Changes to an antibody Fv modelled against a Pelagibacter ubique nuclease

The starting design, an antibody Fv of 239 residues, could not be placed reliably on its target, the putative pre-16S rRNA nuclease of Pelagibacter ubique. Every structure and binding outcome here was predicted from a modelled interface, not measured.

Target sequence: MITIEDFKIKHTNKVRFIGLDLGSKRIGVSICDERQSIATPFKTINKTNTNELIDELKIIIKDNNIGGIIVGNPVNMDGSLGRSAQSVNDVASNISKSIDLPVILWDERLSTVGAFNLSSLLDVNVSKRVKTIDQNAAAFILQGAIDFLNN

Starting design: VH: EVQLVESGGGLVQPGGSLRLSCAASGFTFSSYWMNWVRQAPGKGLEWVGQIRNKALSYTTHYAESVKGRFTISRDDSKNSLYLQMNSLKTEDTAVYYCARGPEYILGSGSWSDWFDPWGQGTTVTVSS VL: DIVMTQTPLSLSVTPGQPASISCKSSQSLLDSDGKTYLNWVLQKPGQSPQRLIYEVSKRFSGVPDRFSGSGSGTDFTLKISRVEAEDVGVYYCMQSIQHPTFGQGTKLEIK

Predicted complex (target, then binder):
């Protein structure tokens, strides 16, 4: 894994990024455009271990020209790593070891964008709205990171 | 009933090696993080290390006092936890307990469920 | 590592009287999930440690209601409203927000 600051210095603008919300059983995935300006909900992954998650991510990466992975880091407000943040860091480290792309932890306290109510913008049924709640959290994470990178 | 039973303790010379075992029963062993905790004679409790479950690729973590000398492993098919102790020192003399940590699946852990149950302990004595 | 500091380290109590044990952590034990991961463990003479209190104030199954925990952030207290002979042993506070660490222990004796 690399720092967001190191990635800001080195990154290119011709690839898409995905954002991951690892803080729940239903893993939300978001994706951005090739200009890295707008993050949108993409899909939900329901896997029970990191190796299965990695296999699914490899398919997404191949199919969508992904050049980087942004993982939400649920640090405490005082900057300390609680149990949730530690488990997220462990999964992100395993992803970074298995996937030859930059994997960046995005501190969710650094987002300058307020919460998006992305589910109200979609014409979906109740079952799809439940899935898009996880994807909306992932889109919030990715949007915060790409906003930082573009400043 | 949920049980943990340690074995493999004994007398060993400084610089020697010893392997402890912990047999688990009464619960889904493969779903839980597992820990080793020790207690030197007349002293308090000291966490030694832990091993995560398959969901986190069995990653291990150690206290600084044992890092590089101790190795934690598990065999989920045998419901067994192990502690390989190398380069033993007199300060490693203690009762060693295995203790169950939280249940974990990807994205979710029972973070309030630490150290229930504990085993009865096995004694390691490191002396010349 | 998070340092856990207990006071007193030894406590001698007349049966039926209250007892109080303080535990301080070197950093907040409040996690982003809104829970505080402070635990109390009892080791009776000649026995393995056993779980007493979790999440600051929640009693583990079978623990008498004369045991109560309180506190927040970095400052925590275990109270026994009326000490009984069976309560003798060493009480440890322990944090589980990171790699677990224990206080030094407080030995409770009956006088």
């Amino acid at each position: 894994m690399i720092t967001i600051e190191d990635f800001k210095i080195k990154h290119t603008n011709k690839v898409r990024f995905i954002g991951l919300d690892l803080g729940s059983k239903r893993i939300g995935v978001s994706i951005c455009d090739e200009r890295q300006s707008i993050a949108t909900p993409f899909k939900t992954i329901n896997k029970t271990n990191t190796n299965e998650l990695i296999d699914e991510l490899k398919i997404i990466i191949k199919d969508n020209n992904i050049g980087g992975i942004i993982v939400g880091n649920p640090v405490n407000m005082d900057g300390s790593l609680g149990r949730s943040a530690q488990s997220v860091n462990d999964v992100a480290s395993n992803i970074s070891k298995s996937i030859d792309l930059p994997v960046i932890l995005w501190d969710e306290r650094l987002s300058t964008v307020g919460a998006f109510n992305l589910s109200s913008l979609l014409d979906v049924n109740v079952s799809k709205r439940v899935k898009t709640i996880d994807q909306n959290a992932a889109a919030f994470i990715l949007q915060g990171a790409i906003d930082f990178l573009n400043n | 009933e949920v049980q943990l039973v340690e074995s493999g303790g004994g007398l060993v010379q400084p610089g020697g090696s010893l392997r402890l075992s912990c047999a688990a029963s009464g619960f889904t062993f493969s779903s839980y993080w597992m820990n080793w905790v020790r207690q030197a004679p007349g002293k308090g409790l000291e966490w030694v290390g832990q091993i995560r479950n398959k969901a986190l690729s069995y990653t291990t973590h150690y206290a600084e006092s044992v890092k590089g000398r101790f190795t934690i492993s598990r065999d989920d098919s045998k419901n067994s936890l192990y502690l390989q102790m190398n380069s033993l020192k007199t300060e490693d003399t203690a009762v060693y307990y295995c203790a169950r940590g939280p249940e974990y699946i990807l994205g979710s852990g029972s973070w309030s469920d630490w150290f229930d149950p504990w085993g009865q302990g096995t004694t390691v004595t490191v002396s010349s | 590592d998070i340092v856990m500091t207990q006071t007193p380290l030894s406590l001698s109590v007349t049966p039926g009287q209250p007892a109080s044990i303080s535990c301080k952590s070197s950093q907040s034990l409040l996690d982003s999930d809104g829970k505080t991961y402070l635990n109390w463990v009892l080791q009776k003479p000649g026995q393995s440690p056993q779980r007493l209190i979790y999440e600051v104030s929640k009693r583990f199954s079978g623990v008498p209601d004369r045991f109560s925990g309180s506190g927040s952030g970095t400052d925590f207290t275990l109270k026994i409203s009326r000490v009984e002979a069976e309560d003798v042993g060493v009480y440890y506070c322990m944090q589980s927000i990171q790699h677990p660490t224990f206080g030094q222990g407080t030995k409770l004796e009956i006088k």

Binder residues are labelled heavy or light and numbered sequentially along each chain. Each mutant was made from, and compared with, the best design so far, called the template.

For the mutant with heavy Tyr104→Val and Gly107→His, the predicted interface probably bound worse. These changes removed an aromatic ring and a flexible glycine from CDR-H3, but neither design settled into a dependable pose, so no contacts could explain the result.

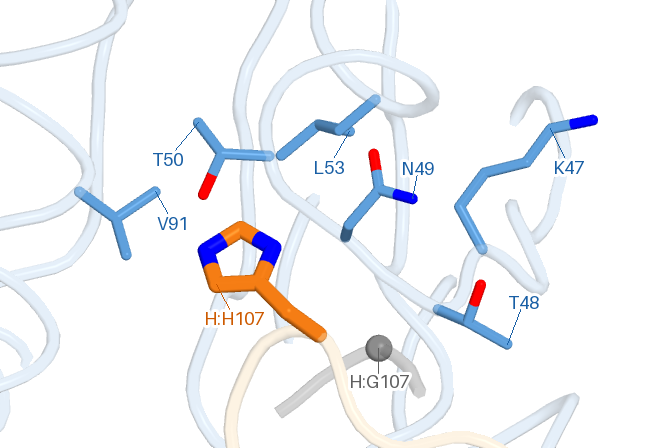
Heavy Gly107→His near target Lys47 to Thr50, with the old binder laid onto the new pose; close-ups show old side chains in gray, new ones in orange and target residues in blue. In every panel, a dashed line is a polar contact in that particular model; the text counts only contacts that most of the models share.

Heavy Lys54→Tyr in CDR-H2 with light Ser32→Phe in CDR-L1 probably disfavored binding in the model. The two added aromatic rings left the binder's position uncertain, and the starting design remained the template.

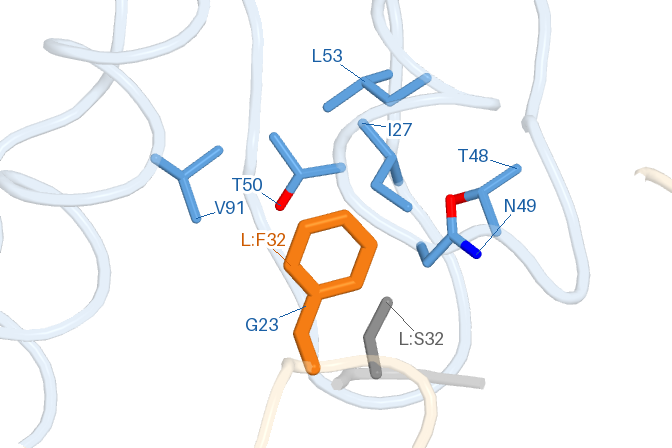
Light Ser32→Phe near target Ile27, Thr48 and Leu53, with the old binder overlaid on the new pose.

Heavy Trp33→Tyr and Gly101→Glu were predicted to leave the binder holding the target more tightly. A defined pose emerged, in which heavy Glu101 of CDR-H3 formed a salt bridge with target Arg83, while heavy Tyr33 of CDR-H1 made no lasting contact. Pairing with this positively charged helical residue may have anchored the binder, although the changes were not tested separately. Both were carried forward.

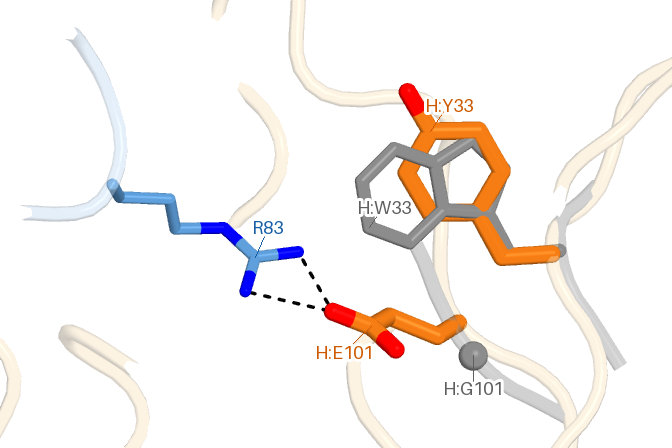
Heavy Trp33→Tyr and Gly101→Glu with target Arg83.

In the mutant with heavy Ala55→Tyr and light Asp33→Leu, predicted recognition was far poorer. Heavy Ala55 of CDR-H2 had only grazed target Asn94, as light Asp33 of CDR-L1 had target Ser84, yet the defined pose was lost. These polar margins may have tolerated bulk or hydrophobicity poorly.

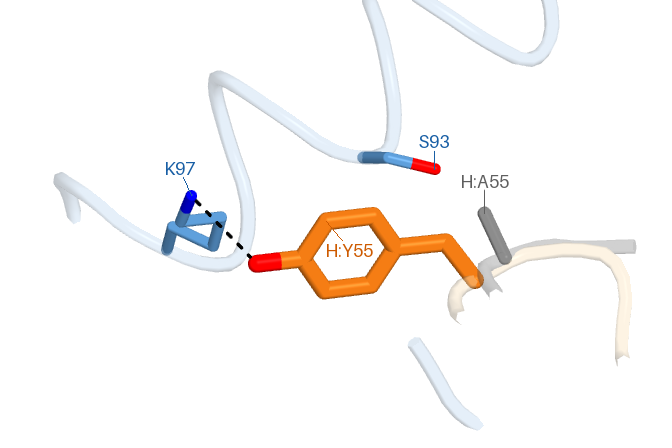
Heavy Ala55→Tyr near target Ser93 and Lys97, with the old binder overlaid on the new pose.

With heavy Gln50→Glu, Glu101→Gly and Ser110→Pro, the modelled interface bound worse. The salt bridge from heavy Glu101 disappeared, and heavy Glu50 in CDR-H2, like the glutamine before it, found no stable partner. Heavy Pro110 in CDR-H3 lay against target Arg83 and Ser84, where serine had been unengaged, but heavy Tyr104 lost its packing against target Ser87, and CDR-L1 also lost contacts.

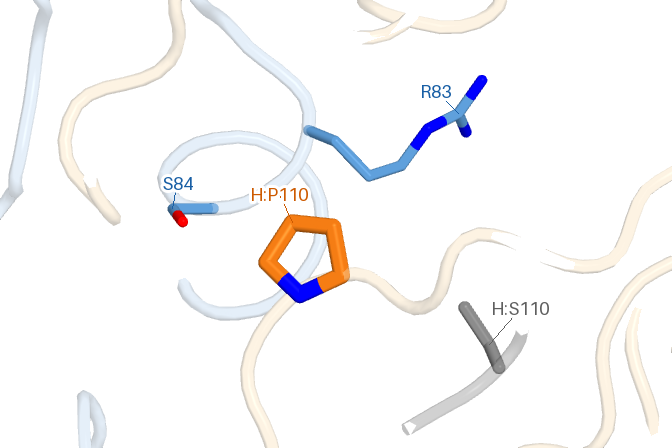
Heavy Ser110→Pro near target Arg83 and Ser84, with the old binder overlaid on the new pose.

Heavy Gln50→Glu and Glu101→Gly without the proline favored predicted binding. Heavy Glu50 now took over the salt bridge to target Arg83, despite the nearby positive charge of heavy Arg52. Heavy Leu106 gained packing against target Asn49, and heavy Gly107 formed a backbone hydrogen bond with target Lys25. The comparison singled out proline as the previous mutant's liability, perhaps because it constrained CDR-H3. This double mutant became the template.

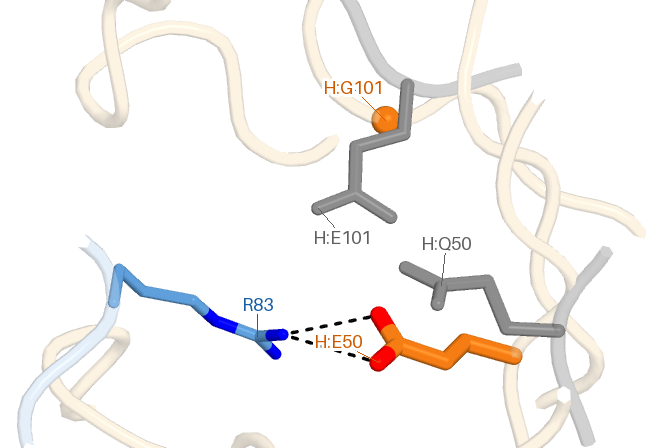
Heavy Gln50→Glu and Glu101→Gly with target Arg83.

Heavy His61→Arg and Trp114→Tyr were expected to leave binding about as tight as before. In the framework, heavy Arg61 hydrogen-bonded to target Gln86, which histidine had not engaged. In CDR-H3, heavy Tyr114 kept tryptophan's packing against target Arg83 and added a hydrogen bond. Such bonds may merely have replaced bonds to water, and neither change was kept.

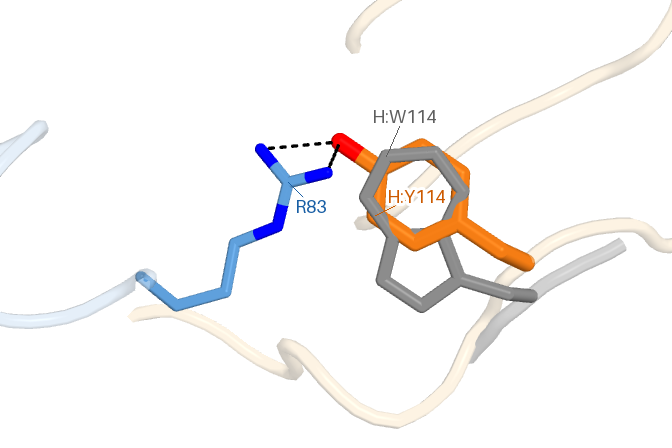
Heavy Trp114→Tyr with target Arg83.

In the mutant with heavy Glu50→Gln, Ser57→Asp and Thr59→Lys, all in CDR-H2, computed recognition was essentially intact. The pose shifted and the heavy Glu50 salt bridge was lost, while heavy position 57 traded a hydrogen bond to target Asn94 for a salt bridge with target Lys97. Heavy Lys59 lost threonine's faint contact with target Asp90. Gains and losses apparently balanced, and the template stood.

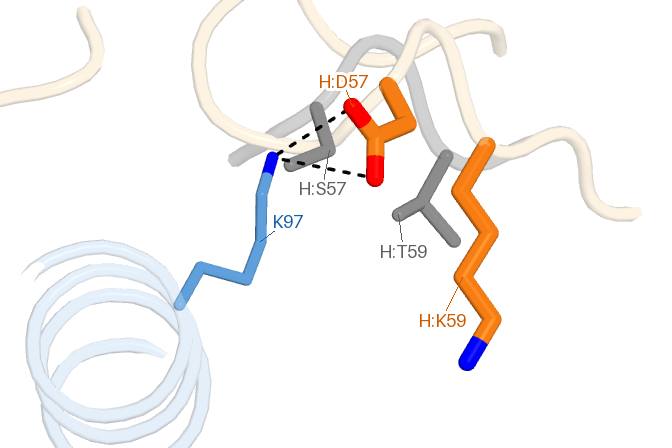
Heavy Ser57→Asp and Thr59→Lys with target Lys97, with the old binder overlaid on the new pose.

For heavy Ser110→Trp, Trp111→Pro and Trp114→Tyr, the interface was predicted to bind worse. Heavy Trp110 gained packing against target Gly23, Ser84, Ser87 and Val88. However, heavy Pro111 gave up tryptophan's contacts with target Arg83 and Ser87, and heavy Tyr114 hydrogen-bonded to that arginine without packing against it. The loss of aromatic cover there, or a stiffer loop, may have outweighed the gain.

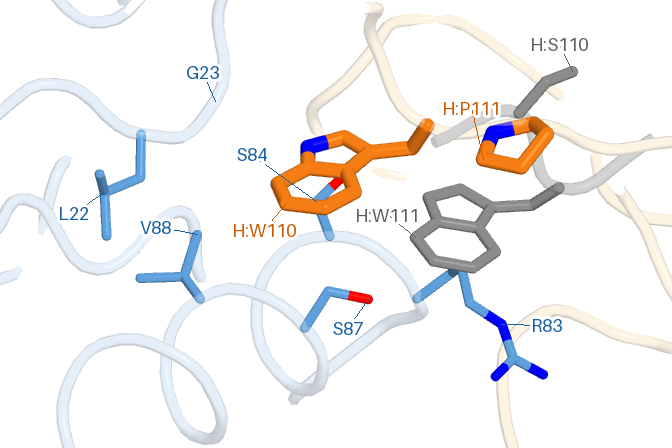
Heavy Ser110→Trp and Trp111→Pro with target Gly23, Arg83, Ser84, Ser87 and Val88.

Heavy Tyr104→Asp, Gly107→Thr and Trp114→Tyr within CDR-H3 disfavored modelled binding. Heavy position 104 lost its hydrogen bond to target Ser87, and heavy position 107 its backbone bond to target Lys25, leaving only glancing contacts with target Thr48 to Thr50. Heavy Tyr114 packed and hydrogen-bonded as in the earlier neutral mutant, making the other two changes the likelier cause.

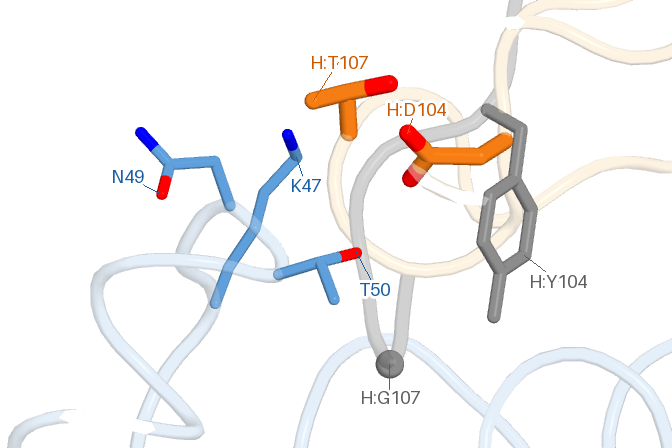
Heavy Tyr104→Asp and Gly107→Thr near target Lys47, Asn49 and Thr50, with the old binder overlaid on the new pose.

Heavy Ser31→Asp, Tyr33→Phe and Ser110→Trp were predicted to leave the binder attached far less tightly. None of the replaced residues had made lasting contact, nor did heavy Asp31 in CDR-H1. Heavy Phe33 now rested against target Arg83, and heavy Trp110 against target Lys25. Light Gln98 lost its backbone hydrogen bond to target Arg83, and heavy Leu106 its packing against target Val91, but these exchanges did not readily explain so large a decline.

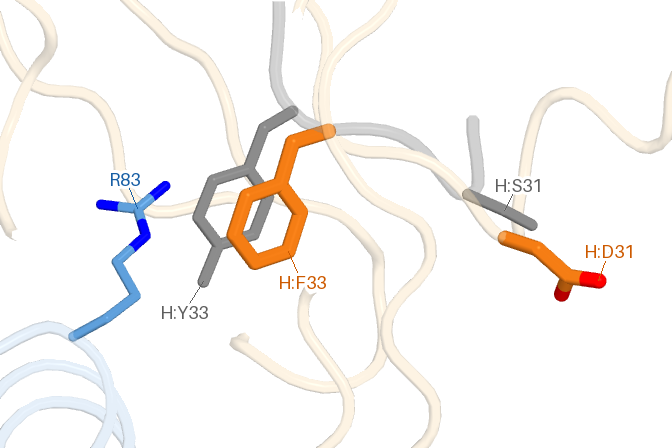
Heavy Ser31→Asp and Tyr33→Phe with target Arg83.

In the mutant with heavy Tyr33→Phe, Ser110→Trp, Ser112→Gly and Trp114→Tyr, predicted recognition was better. Replacing two unengaged serines, heavy Trp110 packed against and hydrogen-bonded with target Arg83 and Ser87, and the backbone of heavy Gly112 bonded to the same arginine. Heavy Phe33 made no lasting contact, and heavy Tyr114 only brushed target Arg83, while heavy Arg52 no longer lay close to that like charge. Glycine's backbone freedom may have let the indole ring settle on the helix, although no change was isolated. All four entered the template.

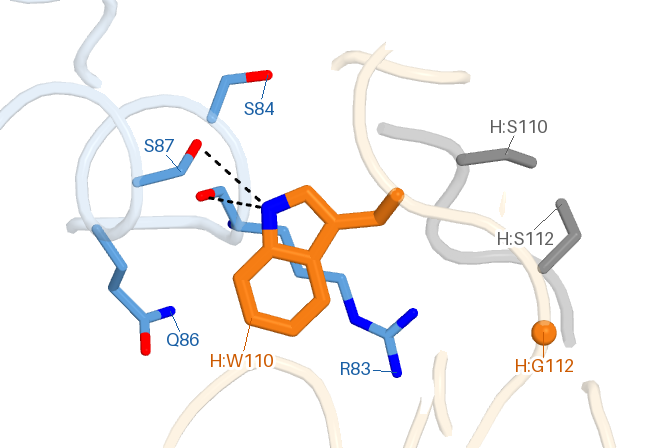
Heavy Ser110→Trp and Ser112→Gly with target Arg83, Ser84, Gln86 and Ser87.

With heavy Trp111→Tyr, heavy Gly112→Ser and light His99→Phe, the computed interface bound worse. Heavy position 111 was unengaged with either ring, and light position 99 in CDR-L3 only skimmed target Gln86 in both designs. Heavy Ser112 lost glycine's backbone bond to target Arg83, a plausible cause, although contacts also shifted elsewhere.

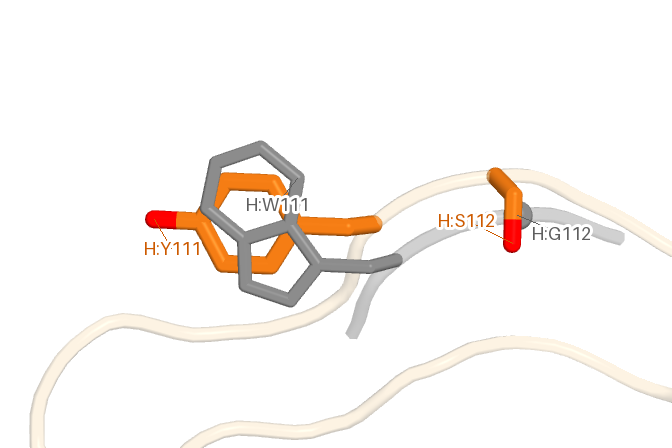
Heavy Trp111→Tyr and Gly112→Ser, with no target residue near enough to be drawn.

Heavy Phe33→Tyr, Trp110→Pro and Gly112→Ser strongly disfavored predicted binding. Heavy position 33 stayed out of contact, heavy positions 110 and 112 lost their hold on the target helix, and heavy Ala55 lost its bonds to target Thr50. The salt bridge from heavy Glu50 to target Arg83, which had lapsed in the template, returned but evidently did not compensate.

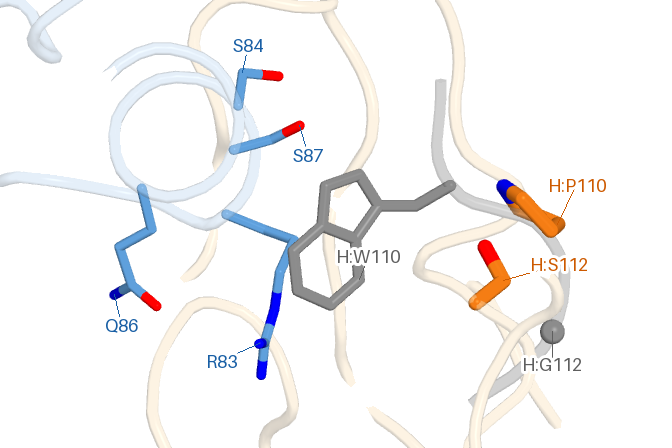
Heavy Trp110→Pro and Gly112→Ser with target Arg83, Ser84, Gln86 and Ser87.

The best design overall differed from the start by heavy Trp33→Phe, Gln50→Glu, Ser110→Trp, Ser112→Gly and Trp114→Tyr. It was predicted to bind far better than the starting design, through an interface modelled with moderate confidence.

Final design: VH: EVQLVESGGGLVQPGGSLRLSCAASGFTFSSYFMNWVRQAPGKGLEWVGEIRNKALSYTTHYAESVKGRFTISRDDSKNSLYLQMNSLKTEDTAVYYCARGPEYILGSGWWGDYFDPWGQGTTVTVSS VL: DIVMTQTPLSLSVTPGQPASISCKSSQSLLDSDGKTYLNWVLQKPGQSPQRLIYEVSKRFSGVPDRFSGSGSGTDFTLKISRVEAEDVGVYYCMQSIQHPTFGQGTKLEIK

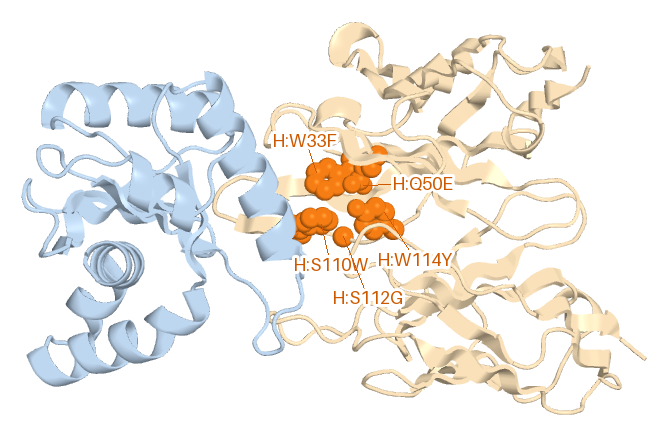
The final complex, with the target pale blue, the binder pale orange and side chains differing from the start as orange spheres.

The predictions favored a binder that surrounded target Arg83 with an acid (heavy Asp113 in the final pose), aromatic rings (heavy Trp110 and light Tyr37) and hydrogen-bond partners (light Ser96 and the heavy Gly112 backbone). Tryptophan at heavy position 110 accompanied an improvement only when glycine occupied heavy position 112. Further along the helix, they favored aromatic heavy Tyr104 against target Ser87 and basic heavy Arg52 opposite target Asp90. Aliphatic heavy Ile105 and Leu106 and small heavy Ala55 held the neighbouring patch at target Thr48 to Thr50. The predictions argued against proline at heavy position 110 and, less directly because the changes came in groups, against proline at heavy 111, replacing the glycines at heavy 107 and 112 or the ring at heavy 104, and combining bulk at heavy 55 with a hydrophobic residue at light 33.